# Side-chain swaps in a nanobody against an Ensifer DUF4440 protein

The target is a DUF4440 domain-containing protein from an unclassified Ensifer.

Target sequence: MTLTAQNVLDTENARIKALVDKDIDQLEEILSPKLTYIHSNGHVDNKSQVIEKMRGGFRYAGLTRGKLHVEIYGNTAVMTGPMDVRFISANDPAETIQAMSAMVTQVWIQEENKPRMVAYQVAKTA

Starting nanobody, numbered sequentially rather than by an antibody scheme: QVQLQESGGGTVQPGGSLKLSCSAAPELTDGLSYMGWFRQAPGQEREFVAGIILSGGSTYYADSVKGRFTISRDNAMNAVYLQMNSVKAEDTAVYYCAAGAFEFFSPSSPFYDYWGQGTQVTVSS

Folding the sequences together gives this model.
Amino acid sequence: MTLTAQNVLDTENARIKALVDKDIDQLEEILSPKLTYIHSNGHVDNKSQVIEKMRGGFRYAGLTRGKLHVEIYGNTAVMTGPMDVRFISANDPAETIQAMSAMVTQVWIQEENKPRMVAYQVAKTA
Amino acid sequence: QVQLQESGGGTVQPGGSLKLSCSAAPELTDGLSYMGWFRQAPGQEREFVAGIILSGGSTYYADSVKGRFTISRDNAMNAVYLQMNSVKAEDTAVYYCAAGAFEFFSPSSPFYDYWGQGTQVTVSS
């Protein structure tokens, strides 16, 4: 199976839906066991740490991507593009929305005939 | 490696006051987004008590402690304090300092990457 830009884009859409729906099983399928996840302040999570955070009490009030650029290098893809996040913590009766706008770099690899995200780095723009 | 160290635990009478302190290793100054306190009584799950966002100083409290407990911080030291006033028997627990590096504040324990060893608070007459 050849890694294509469309397959990577479809998998990113599935990742976003899984985050919004809190579909942990789908996230387990999309994330590489070798994942490096770099947060906007430089803190680094591995796959299990990312998954554990997704079990936490919160919801996305919005999670959108803008135009995504994908470049294919054999069995690897580099994806770049914007992200806007609206996040609500559990146990906040005011339901205060926390927000971030960012540019994101993601690296995808072909594993077991499907794209898996192996690296993620977010940089705040606002 | 992050090191969080609690102090100030002990025994206090109902209606009394106690102040807990938590210090973070100096190397942590640019890696944390929020700090907070959790507690765990015997046979109970660990629960959120209070938190503070390090940029801007916004504070959050569990309903069970609102109006009685105050979280504060020393920006220069990456230290947080929990002032416990009007304590009740149900406040008896091991209190843990915790810190998180996630982009957003959350009172949920998976969002805390660093944890102290805990300090016992006992409310008894």

Nothing here is measured in a lab: every structure and outcome is a computed prediction.

Trial 1. The first swaps are D30Q in the nanobody's CDR1 loop and F104M in CDR3. The model says the pair greatly weakens the interface. In the starting design, Asp30 only grazes the target's Asn41, while Phe104 lies against a strand surface formed by the target's Val85, Phe87, Gln98, Ala99 and Met100. The variant cannot be placed with confidence, so there are no new contacts to inspect. Flexible methionine may cover that largely hydrophobic patch less well than a flat ring, though either swap could be responsible. The starting design remains the parent sequence.

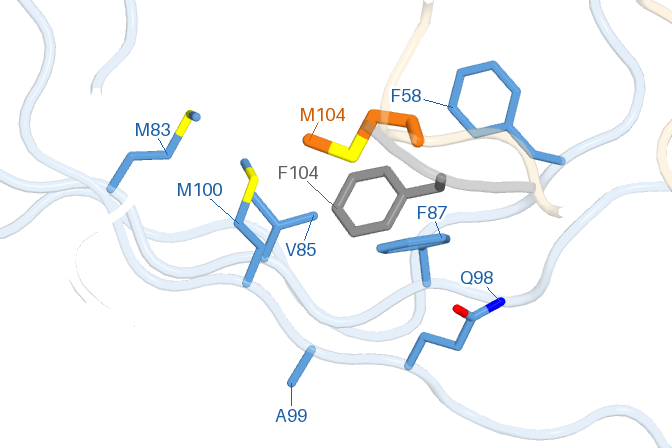
F104M near the target's Val85, Phe87, Gln98, Ala99 and Met100, with the old side chain in gray, the new one in orange and target residues in blue. Here and below, any dashes link polar atoms that lie close in one sampled model; some don't hold up in repeat predictions, and the text doesn't count them.

Trial 2. Next comes S108A in CDR3, and its predicted effect on target engagement is a large drop. Ser108 rests against the target's loop residue Gly56 and hydrogen-bonds to the backbone of the adjoining Gly57. Alanine has no hydroxyl to offer, and the model finds no reliable pose. This parent sequence may depend on that small polar anchor, and it keeps its serine.

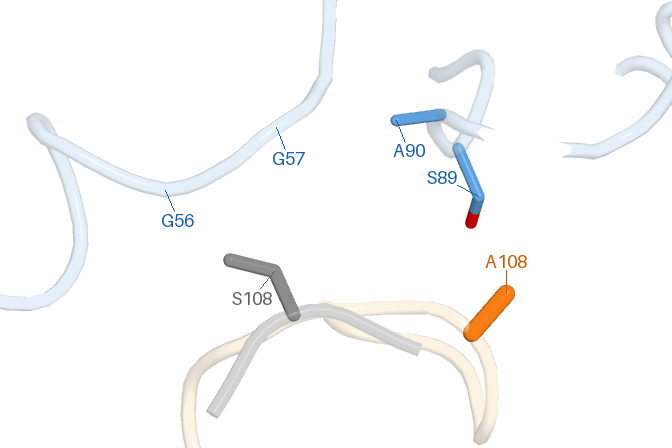
S108A, overlaid on the parent sequence's pose, near the target's Gly56 and Gly57.

Trial 3. Here's the takeaway for S33N in CDR1: predicted binding deteriorates sharply. Ser33 hydrogen-bonds to Asn41, in a loop of the target. Asparagine can make hydrogen bonds too, but it is longer and presents them at different angles, which this version of the interface may not accommodate. With no trustworthy pose for the variant, that is only a guess. The swap is dropped.

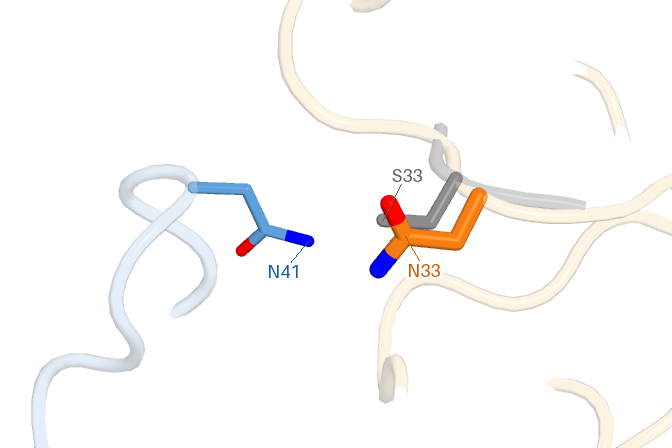
S33N beside the target's Asn41.

Trial 4. With D30R in CDR1 and P110R in CDR3 applied together, binding is predicted to be greatly enhanced. Arg30 skims the target's Asn41 just as the aspartate did. Pro110 sat against the target's Glu52 and Gly56, whereas Arg110 forms a salt bridge with Glu52, hydrogen-bonds to the backbones of both residues, and packs against the target's Lys53 and Gly56. A long, positive side chain seems to suit the acidic residue and backbone carbonyls at this helix end, even with the target's Arg55 close by. Neighboring contacts shift too, and the nanobody's Ser108 loses its hydrogen bond to the target's Gly57. The contacts point toward Arg110, but neither swap is tested alone. Both go into the new parent sequence.

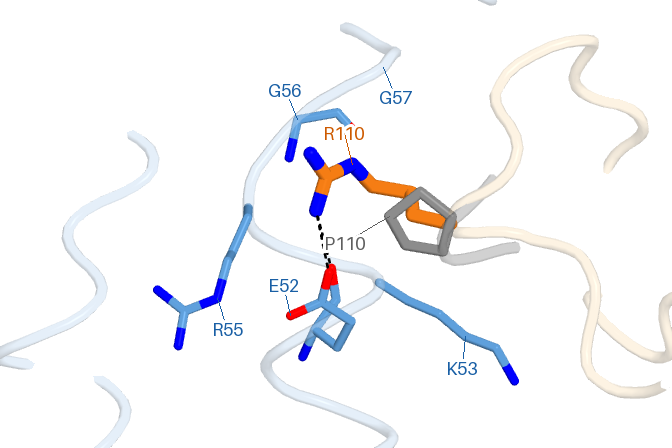
P110R among the target's Glu52, Lys53, Arg55, Gly56 and Gly57.

Trial 5. S33N returns, now alongside the two arginines, and the model says it leaves the interface about as strong as before. Asn33 lies against the target's Asn41 without the hydrogen bond that Ser33 made. The same swap was very costly in trial 3, so its effect depends on the rest of the nanobody. Perhaps a firmer hold elsewhere makes this bond dispensable. The parent sequence stays as it is.

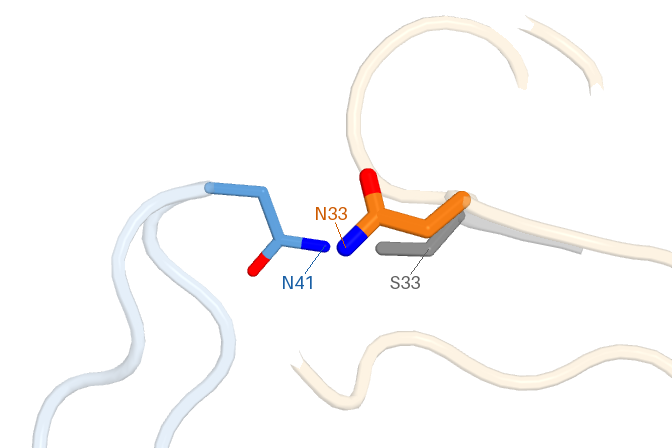
S33N next to the target's Asn41.

Trial 6. For L32I in CDR1, computed target engagement is comparable to that of the parent sequence. Leucine and isoleucine both make only glancing contact with the target's Asn41. Moving the branch point of a hydrophobic side chain probably matters little when so little of it meets the target. Leu32 stays.

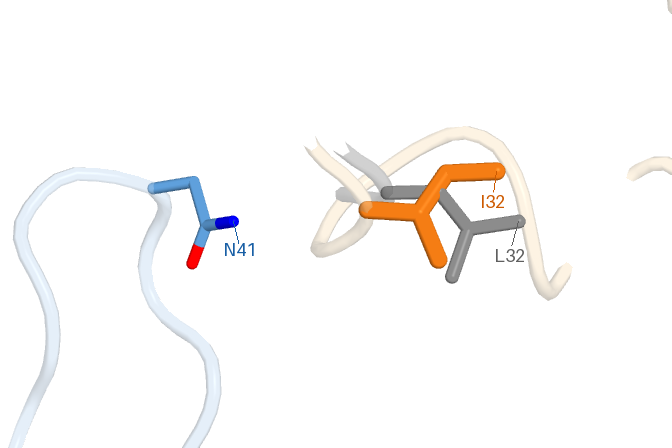
L32I near the target's Asn41.

Trial 7. The takeaway for G31W in CDR1 with F111Y in CDR3 is that predicted binding falls steeply. Trp31 keeps the backbone hydrogen bond that glycine made to the target's Asn41 and adds packing against the target's Gly42 and His43. Phe111 lay against the target's Lys53, Gly57 and Phe58. Tyr111 gives up Gly57 but gains a hydrogen bond to the Lys53 backbone. Elsewhere, the nanobody's Pro107 meets the target's Asn91, and Arg110 loses its bond to the target's Gly56 backbone. These contacts do not readily explain so large a loss. Either bigger side chain might strain the fit, and both are discarded.

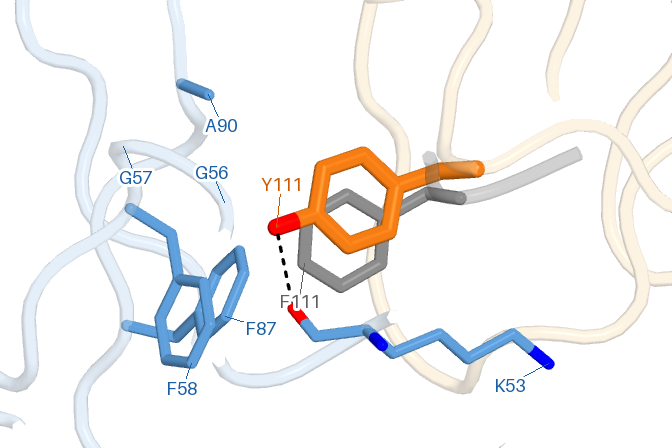
F111Y near the target's Lys53, Gly57, Phe58 and Phe87.

Trial 8. With G31L and S33N applied in CDR1, binding is expected to be enhanced. Leu31 trades glycine's backbone hydrogen bond to the target's Asn41 for packing against the target's Gly42. Asn33 hydrogen-bonds to Asn41, as serine did. Because S33N alone made little difference to this same parent sequence in trial 5, the gain probably involves Leu31, either by itself or in partnership with Asn33. A medium-sized hydrophobic side chain can cover the exposed backbone at a target glycine. Both swaps are carried forward.

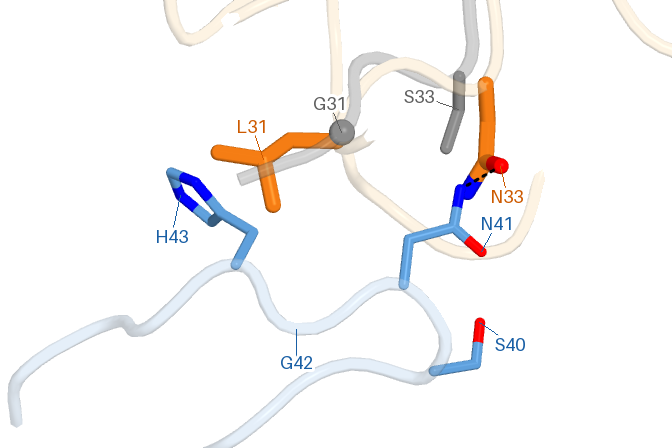
G31L and S33N beside the target's Ser40, Asn41, Gly42 and His43.

Trial 9. The model says N33S in CDR1 plus S108A in CDR3 leaves the interface essentially intact. Serine takes over asparagine's hydrogen bond to the target's Asn41, so either small polar residue appears to serve here. Position 108 only brushes the target's Gly57, whether it holds serine or alanine. The hydrogen bond that Ser108 had in trial 2 is already gone, which may be why its hydroxyl is now expendable. The nanobody's Arg110 also ends up farther from the target's Arg55, with no evident payoff. The parent sequence is unchanged.

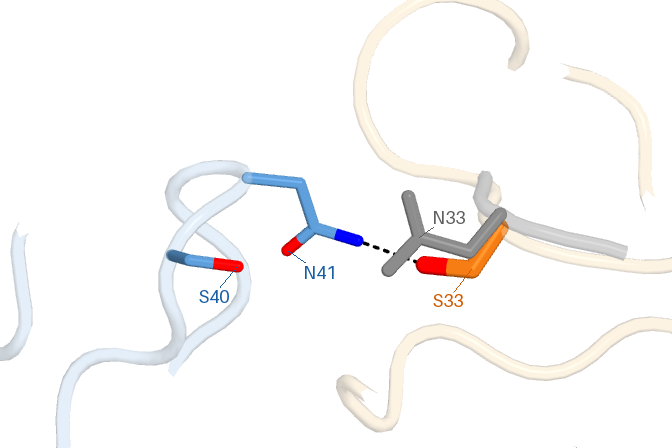
N33S near the target's Ser40 and Asn41.

Trial 10. T29I in CDR1 has little predicted effect on target engagement. Neither threonine nor isoleucine makes a consistent contact with the target from this position, so the added hydrophobic surface presumably has nothing to settle against. Thr29 is retained.

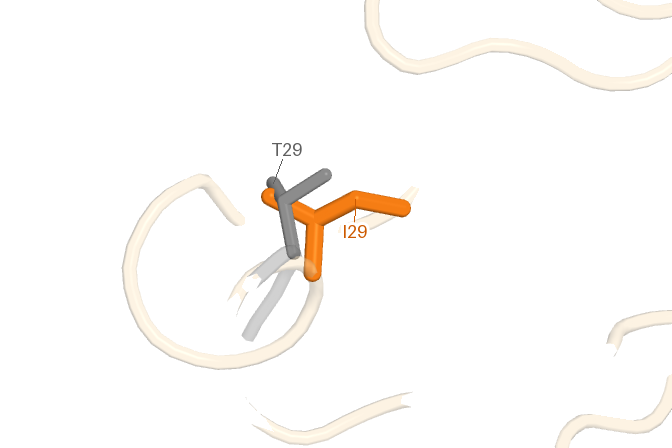
T29I, with no target residue close enough to be drawn.

Trial 11. For F102L and Y114H, both in CDR3, the takeaway is a severe decline in predicted binding. Phe102 nestles against the target's His39, Met54 and Phe87, linking its strands and helix. Tyr114 both packs against and hydrogen-bonds to the target's His43. The variant has no dependable pose. Leucine and histidine are each smaller than the residue they replace and may fall short of those partners, but the trial cannot separate their effects. Neither is kept.

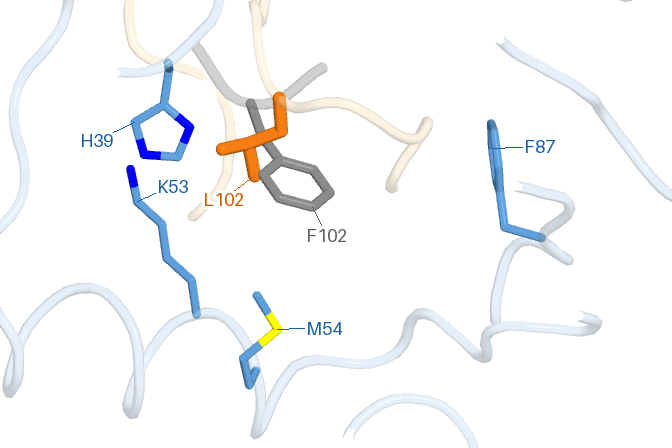
F102L among the target's His39, Lys53, Met54 and Phe87.

Trial 12. With F105Y applied in CDR3, modelled binding is strongly reduced. Phe105 holds the target's Gln98 through a backbone hydrogen bond, which tyrosine should be equally able to make. Yet one added hydroxyl leaves the model unable to settle on a pose. The known contact does not explain this, although an effect on the shape of CDR3 is possible. The parent sequence keeps Phe105.

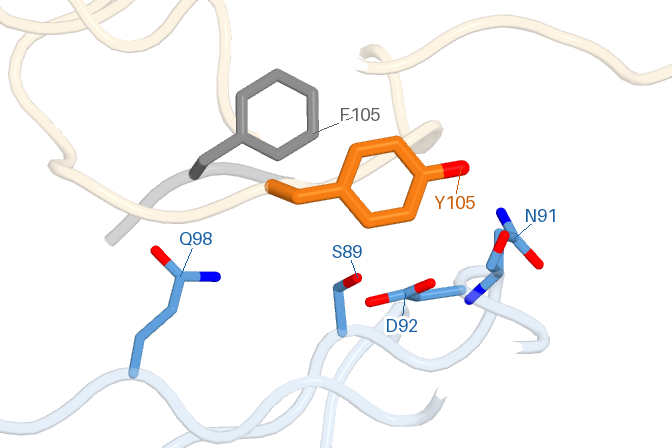
F105Y, overlaid on the parent sequence's pose, near the target's Ser89, Asn91, Asp92 and Gln98.

Trial 13. The model says P107T with D113T, both in CDR3, weakens the interface drastically. Pro107 lightly touches the target's Ser89 and Asn91, and Thr107 has no stable contact. Asp113 packs against the target's His43 and forms a salt bridge with its Lys53, despite sitting near the like charge of its Asp45. The variant docks differently, with Thr113 hydrogen-bonding to the target's Asn13 and lying against its Ile16 and Lys17. Losing the salt bridge, losing proline's stiffening of the loop, or both may undo the original fit. The two swaps are set aside.

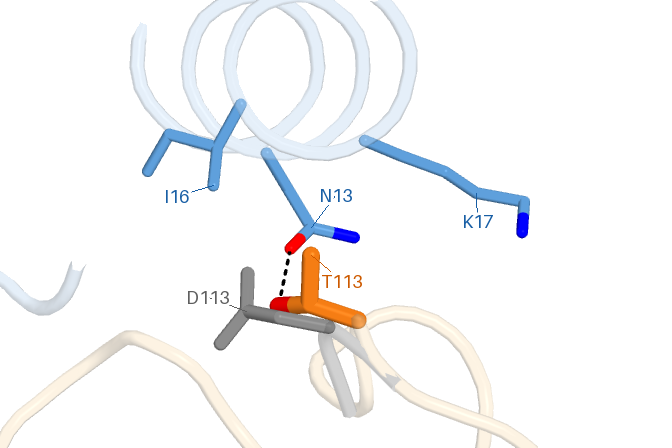
D113T, with the two designs superimposed, near the target's Asn13, Ile16 and Lys17.

Trial 14. With E103N and R110H in CDR3, predicted target engagement is far below that of the parent sequence. Glu103 hydrogen-bonds to the target's His39 and Ser40 backbone, and packs against both as well as the target's Met100. Arg110 supplies the salt bridge to the target's Glu52. No convincing pose emerges for the variant. Each replacement is shorter and largely or wholly uncharged, so two polar anchors are plausibly lost at once, in unknown shares. Glu103 and Arg110 remain.

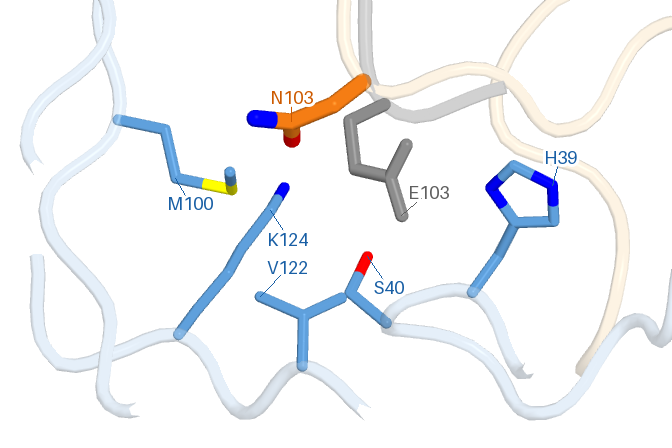
E103N, overlaid on the parent sequence's pose, near the target's His39, Ser40 and Met100.

Trial 15. Here's the takeaway for F111L in CDR3: predicted binding improves. Leucine preserves phenylalanine's packing against the target's Lys53 and Phe58 and lets go of its Gly57. The nanobody's Arg110 shifts to lie along the target's Arg55, giving up its packing with Lys53 and its backbone hydrogen bond to Glu52 while keeping the salt bridge. The nanobody's Ser106 also loses a bond to the target's Gly57 backbone. Since more contacts are lost than gained, they offer no simple explanation. A compact hydrophobic residue may just sit more comfortably here, which would also fit the poor result of the tyrosine-containing pair in trial 7. Leu111 joins the parent sequence.

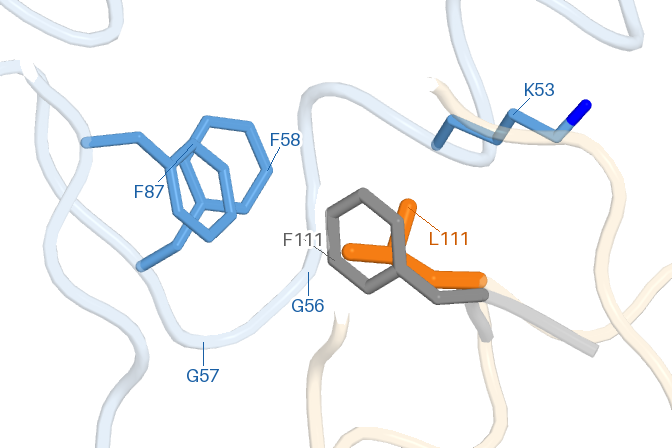
F111L near the target's Lys53, Gly57, Phe58 and Phe87.

Trial 16. With F104Q and Y114R applied in CDR3, binding is expected to be much reduced. Phe104 still covers the target's patch around Val85, Phe87 and Met100, and Tyr114 still pairs with the target's His43. The model cannot place the variant reliably. Polar glutamine is an unlikely match for that greasy surface, and arginine replaces a ring with a flexible, charged chain. Both positions have now featured in two heavy losses, though always with a second swap. The parent sequence stands.

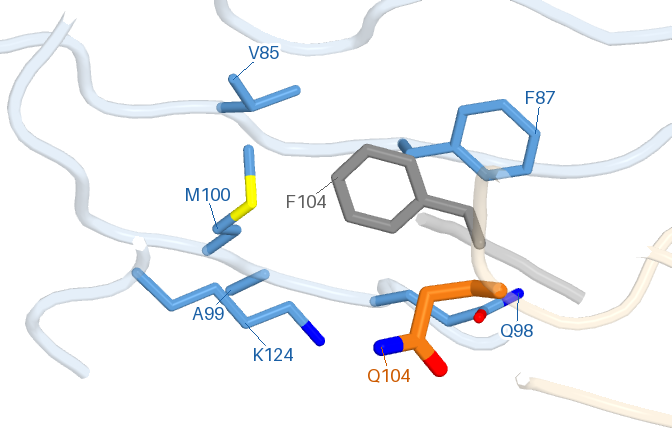
F104Q, overlaid on the parent sequence's pose, near the target's Val85, Phe87, Gln98, Ala99 and Met100.

The best design overall comes from trial 15 and carries D30R, G31L, S33N, P110R and F111L. Its interface is modelled with confidence, and its predicted binding is far better than that of the starting nanobody.

Final sequence: QVQLQESGGGTVQPGGSLKLSCSAAPELTRLLNYMGWFRQAPGQEREFVAGIILSGGSTYYADSVKGRFTISRDNAMNAVYLQMNSVKAEDTAVYYCAAGAFEFFSPSSRLYDYWGQGTQVTVSS

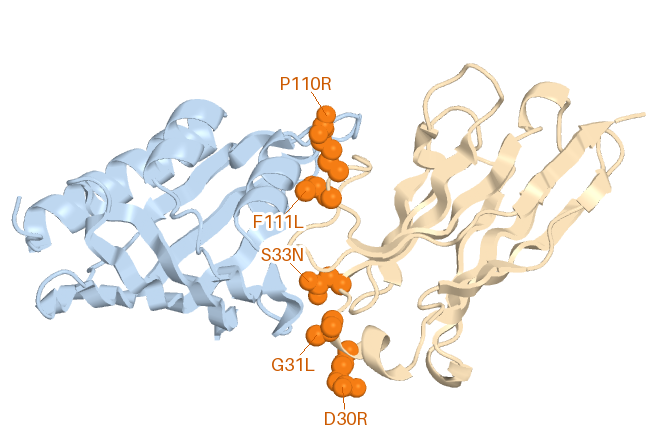
The whole final complex, with the target in pale blue, the nanobody in pale orange and the side chains that differ from the start as orange spheres.

So what does this target want from a binder? The predictions favor an interface carried mainly by CDR3, with Phe102 and Phe104 on the hydrophobic surface around the target's Phe87 and Glu103 reaching the target's His39 and Ser40. They also favor an acidic residue at 113 to meet the target's Lys53, and tyrosine at 114 against the target's His43. At the target's helix, the preferred arrangement is arginine at 110, paired with Glu52, next to a compact leucine at 111. Apart from that leucine, these preferences rest on contacts and paired swaps, so their individual weights are uncertain.

In CDR1, the predictions favor leucine at 31 over the target's Gly42 and His43, and a small hydrogen-bonding residue at 33 facing its Asn41. Isoleucine at 29 or 32 brings no computed gain, and the changes at 33 and 108 are tolerated only in the improved designs. The predictions argue against tyrosine at 105, against enlarging 31 and 111 together, and against giving up CDR3's charged anchors or its rings at 102, 104 and 114.